Interviewer: The target is a KTSC domain-containing protein from Veillonellaceae.

Target sequence: MHLISVESSNVECIGYEDGVIEVHFNNGYVYQYTGTTSSLFDEFLNSESKGRFVHQRLKDNFPTIRIE

Starting nanobody, numbered sequentially: QVQLVESGGGSVQAGGSLRLSCAASGRTDSIYYMAWFRQAPGKERENVAVIDWGDGGAYYAESVKGRFTISRDNAKNTVYLQMNSLKPEDTAVYYCAAYALRRRGGRKRLLSGYWGQGTQVTVSS

Predicted starting complex, target first:
Amino acid sequence: MHLISVESSNVECIGYEDGVIEVHFNNGYVYQYTGTTSSLFDEFLNSESKGRFVHQRLKDNFPTIRIE
Amino acid sequence: QVQLVESGGGSVQAGGSLRLSCAASGRTDSIYYMAWFRQAPGKERENVAVIDWGDGGAYYAESVKGRFTISRDNAKNTVYLQMNSLKPEDTAVYYCAAYALRRRGGRKRLLSGYWGQGTQVTVSS
């Protein structure tokens, strides 16, 4: 998965591959969200707040695994 | 390697019902999620439903909540999509997907999904 560094107080980098968004947080936690799309990921990349996007659009809307 | 075989697609009148099936074979012991996606002509492929293979927890796109039900039969390694109250906008190719949790680089993570060939669903008004 290709990871893209972002400007955020909470999020270090994000990536997308085959319906999975992966989020690396600055505290070292890593989450995967399944059932996503490349269009949703583009919205994420362009969002004004990565932390708010995760809370509003990803959390509780898609199955989630913490891998770190 | 996971192989997926979809069935149950077809044509139906608006308000009707169809049931899709997706049988998984191969290295199915590590499947973590099964999902249905769909792609209408000229549109991006979108998620329809996801099921957690372990606890059976189900997740739905807003456009299908209350009309579609995803379910599983773990003994048969099969996932189902019951589609009720079908609308013309549900017309699409429906794809089954499976996601496996595997160790890569010393950590467990979901690998790229495995996909079926798709099955056409056509809803006529």

Designer: All structures and binding effects here are computed, not measured.

Interviewer: What do Y99T and K108R, in the binder's CDR3, do?

Designer: The design is far less likely to bind, by the model. Y99 hydrogen-bonds to the target's D18 backbone and packs against its V20 and T34, while K108 only grazes target I67. Threonine is probably too short to replace tyrosine, though no reliable pose emerges to confirm that.

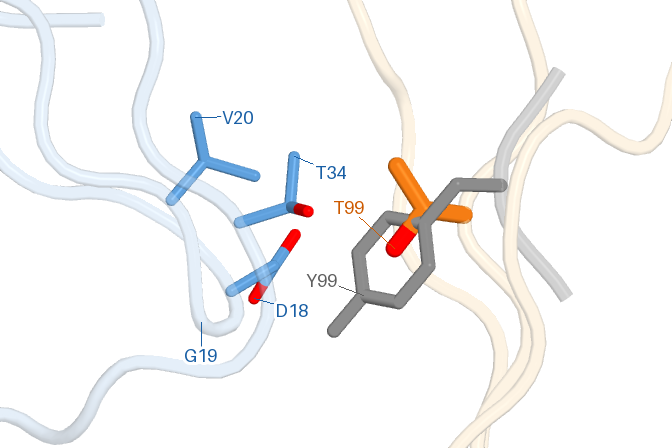
Y99T near target D18, V20 and T34, with the old side chain gray, the new orange and the target blue. Here and below, any dashes link polar atoms that lie close in one sampled model; some don't hold up in repeat predictions, and the text doesn't count them.

Interviewer: And Y59M in CDR2, with Y99G and R107Q in CDR3?

Designer: Predicted binding is much weaker. The substitutions remove the Y59 ring from target F62 and P63, the whole side chain at 99, and the charge pairing with target E68. The model cannot place this binder confidently, and any of these losses could matter.

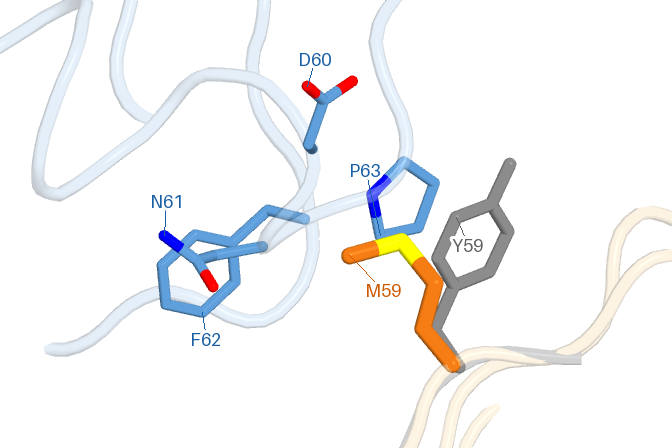
Y59M, overlaid on the earlier pose, near target F62 and P63.

Interviewer: What about Y59F with R109K in CDR3?

Designer: This design is predicted to bind more weakly. R109 forms a salt bridge with target E22 and rests on target I67. Lysine keeps the charge and phenylalanine the ring, yet the pose becomes uncertain, so arginine's reach or tyrosine's hydroxyl may count.

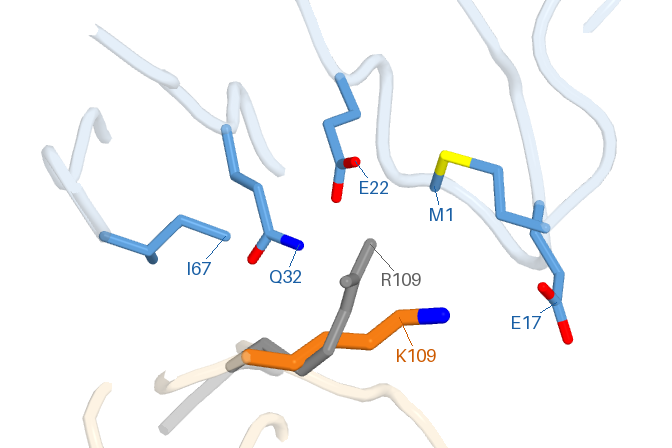
R109K beside target E22 and I67.

Interviewer: Suppose Y59H comes with L110T in CDR3?

Designer: Binding becomes far less likely, by the model. L110 lies against target Q32 and I65, its backbone hydrogen-bonding to Q32. Both replacements are smaller and more polar, which may weaken packing, but their contacts cannot be trusted.

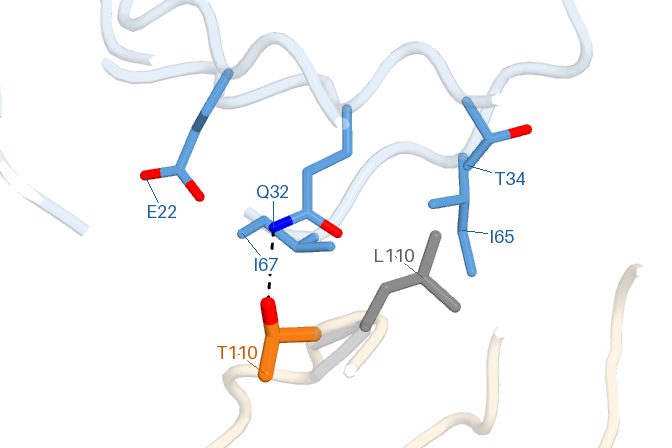
L110T beside target Q32 and I65.

Interviewer: How do R109I, L110A and G113N fare, all in CDR3?

Designer: They leave the design predicted to bind much more weakly, without a dependable pose. Isoleucine cannot form the salt bridge to target E22, and alanine offers target I65 little surface. Asparagine adds bulk where G113 just brushes target D18.

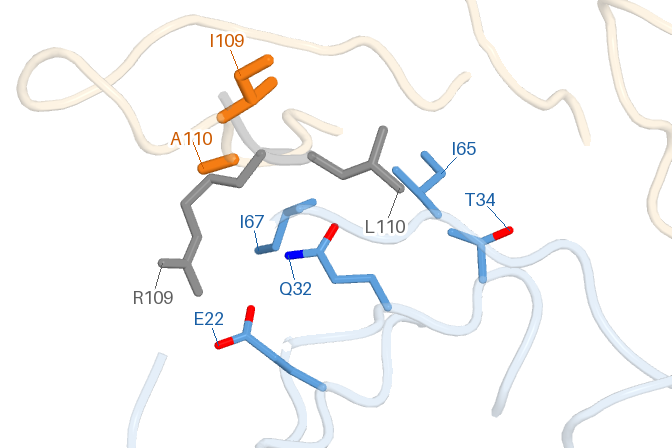
R109I and L110A near target E22, Q32 and I65.

Interviewer: What happens with Y33A in CDR1, plus Y99F?

Designer: The design is less likely to bind, by the model. Y33 covers target T34, P63 and I65, which alanine could hardly span, and phenylalanine lacks a hydroxyl to offer the target's D18 backbone. With the new pose unresolved, either loss is a plausible cause.

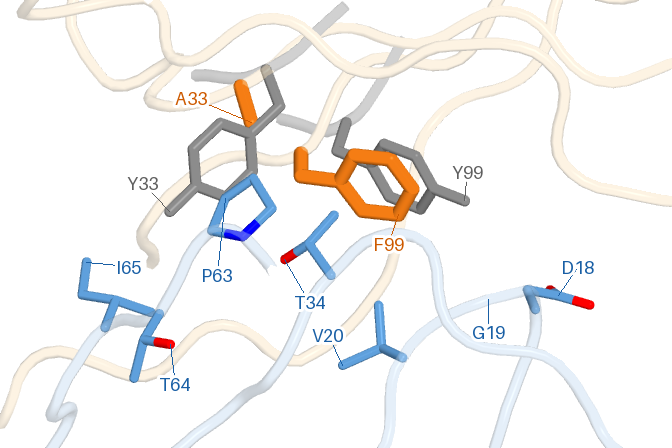
Y99F and Y33A near target D18, T34, P63 and I65.

Interviewer: And K108Y with S112D, in CDR3?

Designer: Much weaker binding is predicted. K108 has little contact to lose, but S112 hydrogen-bonds to target E17, which aspartate might repel. Tyrosine's bulk could also interfere, and there is no convincing pose to decide between them.

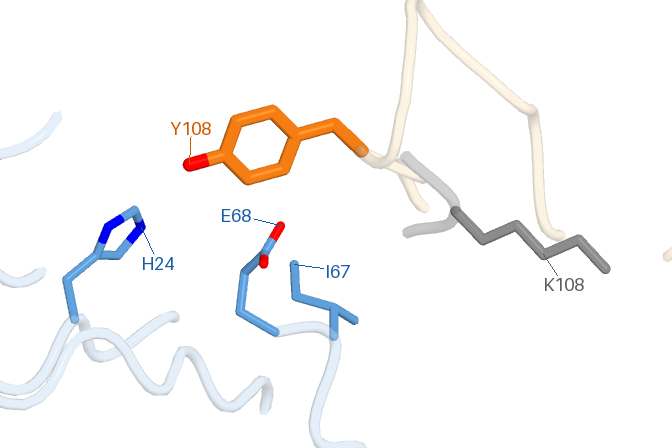
K108Y, overlaid on the earlier pose, near target I67 and E68.

Interviewer: What if R107F joins K108Y and S112D?

Designer: Against the start, still the working design, this is far less likely to bind, by the model, and its placement is unclear. Phenylalanine cannot keep the salt bridge to target E68, but the other substitutions already cause a large drop without it.

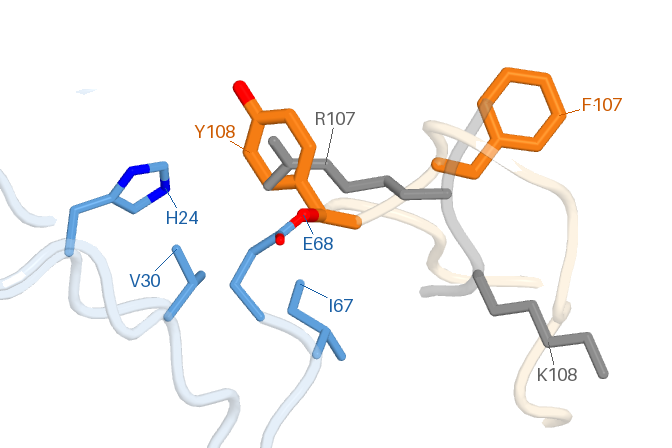
R107F and K108Y near target I67 and E68.

Interviewer: How about Y33V with Y99W?

Designer: This is predicted to bind more tightly and becomes the working design. W99 keeps the hydrogen bond to the target's D18 backbone and packs on its G19, T34 and G35. Tryptophan plausibly suits these loops by combining a donor with a broad, flat ring. V33 retains target T34 and P63 but gives up I65.

Elsewhere, binder Y59 gains target D60 and N61, and binder W115 hydrogen-bonds to D18. Framework contacts with target S39 and G35 disappear, as does the R109 salt bridge. Neither substitution can be credited alone.

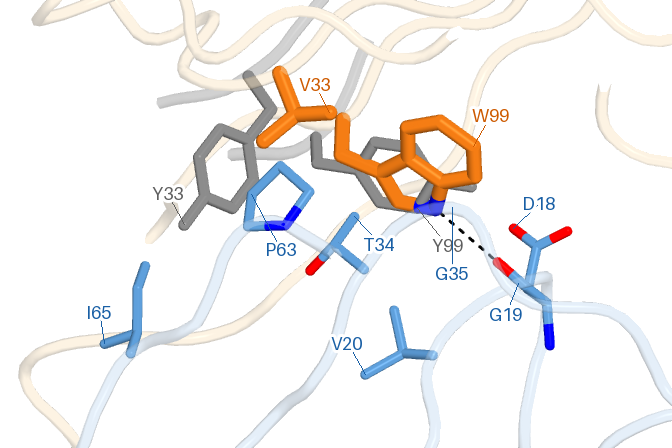
Y99W and Y33V near target D18, G19, T34, G35 and P63.

Interviewer: From there, what do Y32L in CDR1, Y59I and R107L do?

Designer: By the model, binding is far less likely, with no credible pose. Y32 rests on target I65, and Y59 lines the target loop from D60 to P63. R107 now makes little contact, so I suspect the lost rings.

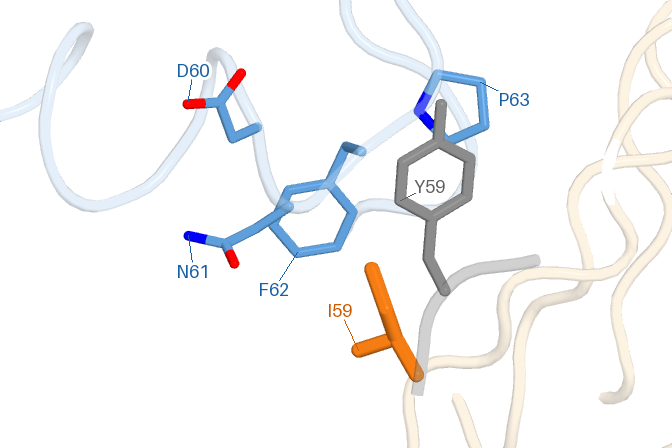
Y59I beside target D60 through P63.

Interviewer: And reverting with V33Y, alongside Y59F?

Designer: The design is predicted to bind more weakly. Y33 touches target T34 and P63 as valine does, while F59 loses target D60. Contacts with target G35, E22 and E17 return, so the contacts do not readily explain the decline.

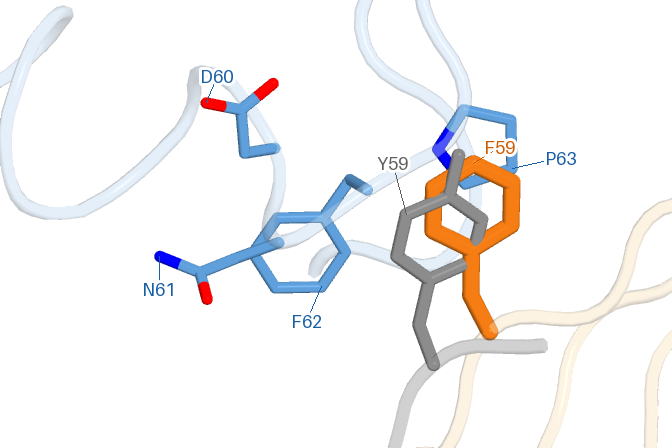
Y59F beside target D60 through P63.

Interviewer: What about V50I in CDR2, with W99S and L111N in CDR3?

Designer: Predicted binding weakens greatly, and the pose is uncertain. V50 packs against target G35 and P63, and L111 against target V20 and Q32. Serine cannot cover the surface tryptophan does, which is a likely cause, though all three sites change together.

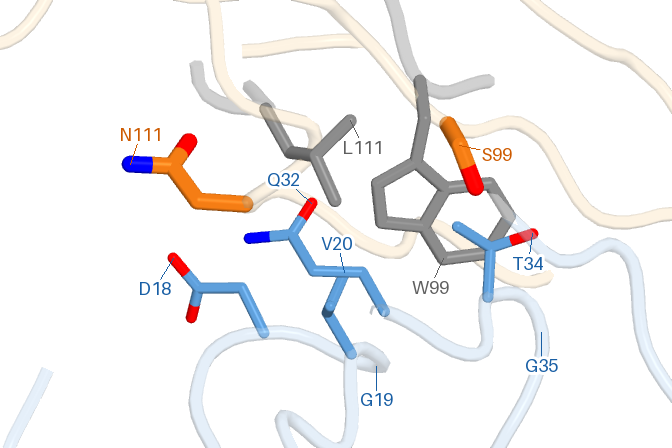
W99S and L111N near target D18, V20, Q32 and T34.

Interviewer: How does V33N fare with R109N?

Designer: It is less likely to bind, by the model. N33 trades packing on target T34 for a hydrogen bond and keeps target P63, while N109 only skims target I65, where arginine packs. The new bond may not repay the cost of taking an amide out of water.

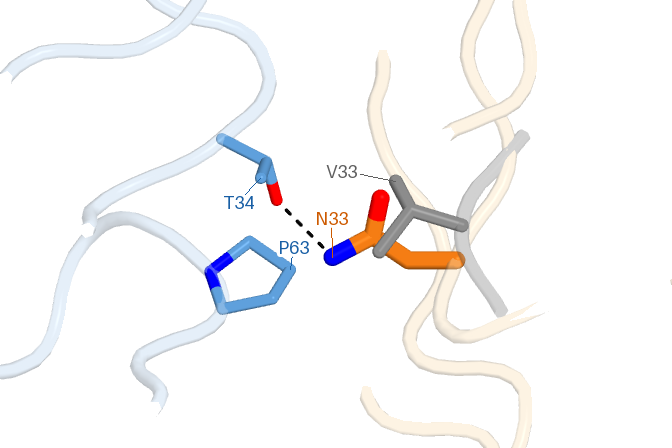
V33N beside target T34 and P63.

Interviewer: And W99H with L111Y?

Designer: The model predicts weaker binding. H99 hydrogen-bonds to the target's D18 backbone and T34 but loses tryptophan's packing on its G19 and G35. Y111 lets go of target V20 and Q32, and neighboring contacts shift. Hydrogen bonding apparently does not make up for the lost packing.

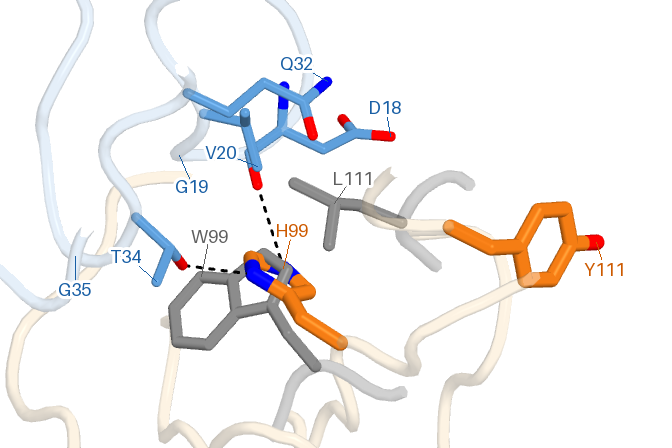
W99H and L111Y near target D18, V20, Q32 and T34.

Interviewer: What follows from Y59K, R109D and L111I?

Designer: Binding is less likely, by the model. K59 hydrogen-bonds to the target's D60 backbone and keeps its N61, but leaves its F62 and P63. D109 loses target I65, and I111 loses target V20 and Q32, so thinner packing is a reasonable explanation.

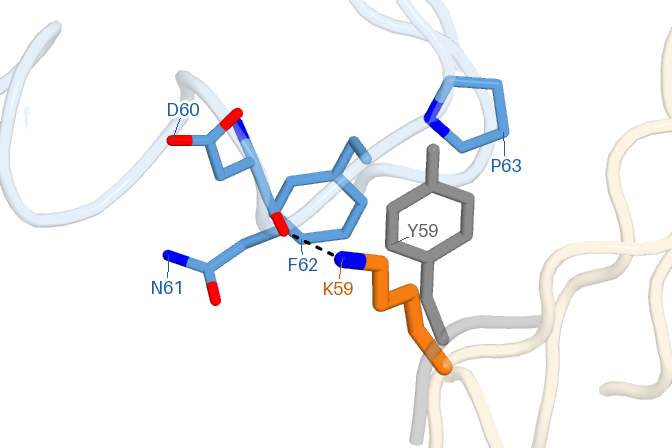
Y59K beside target D60 through P63.

Interviewer: What about G57K in CDR2, with L110R?

Designer: The design is more likely to bind, by the model, and both substitutions enter the working design. Neither position touches the target consistently, before or after. Binder Y32 gains packing on target T34, but the contacts leave the cause unclear.

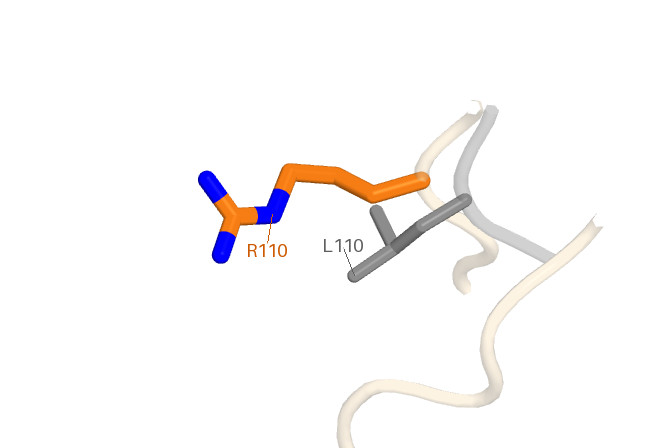
L110R, with no target residue close enough to draw.

Interviewer: And L111N, S112V and G113A?

Designer: These are predicted to tighten binding, and all are kept. N111 still packs on target V20 and now hydrogen-bonds to target Q32, a natural partner for an amide. A113 packs against target D18 in place of glycine's backbone hydrogen bond, and binder W115 loses its bond to D18. Position 112 has no lasting contact either way, and the individual effects cannot be separated.

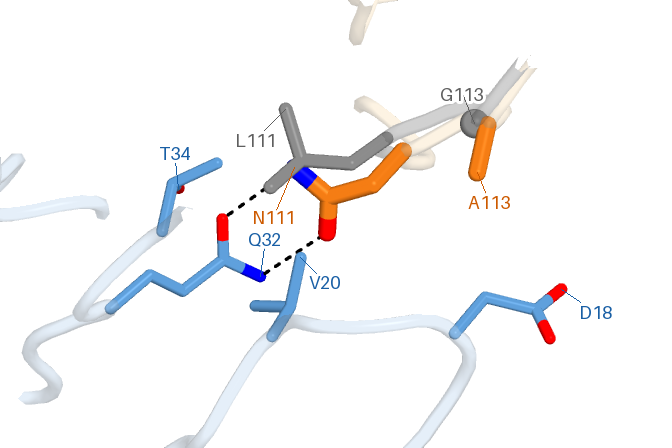
L111N and G113A near target D18, V20 and Q32.

Interviewer: Which design comes out best overall?

Designer: The one carrying Y33V, G57K, Y99W, L110R, L111N, S112V and G113A. It is predicted to bind far more tightly than the start, with moderate confidence in its interface.

Final sequence: QVQLVESGGGSVQAGGSLRLSCAASGRTDSIYVMAWFRQAPGKERENVAVIDWGDGKAYYAESVKGRFTISRDNAKNTVYLQMNSLKPEDTAVYYCAAWALRRRGGRKRRNVAYWGQGTQVTVSS

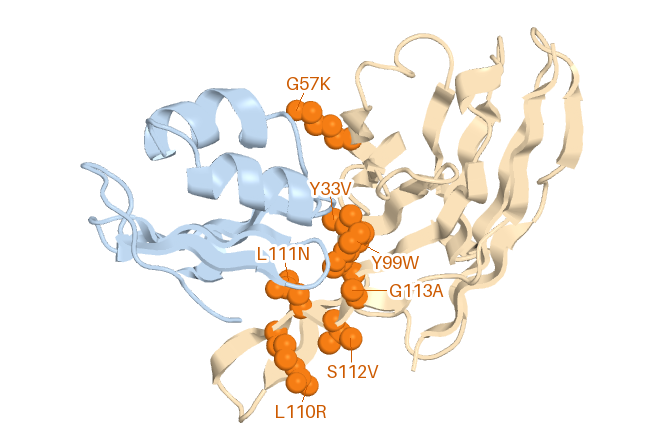
The final complex, with the target pale blue, the binder pale orange and changed side chains as orange spheres.

Interviewer: What does this target want from a binder?

Designer: The predictions favor a broad ring with a hydrogen-bond donor at binder position 99, reaching the target's D18 backbone and covering its G19, T34 and G35. They favor tyrosine at 59, along target D60 to P63. Compact, nonpolar V33 and V50 join D52 around target P63, while aromatic Y32 meets target T34 and I65, and framework F37 meets target G35. In CDR3, an amide at 111 facing target Q32 and alanine at 113 against target D18 are favored in combination with V112.

They argue against shrinking 99, replacing Y59, or assuming that an extra hydrogen bond or salt bridge will help. Since every design changes several residues, these preferences are inferred from combinations.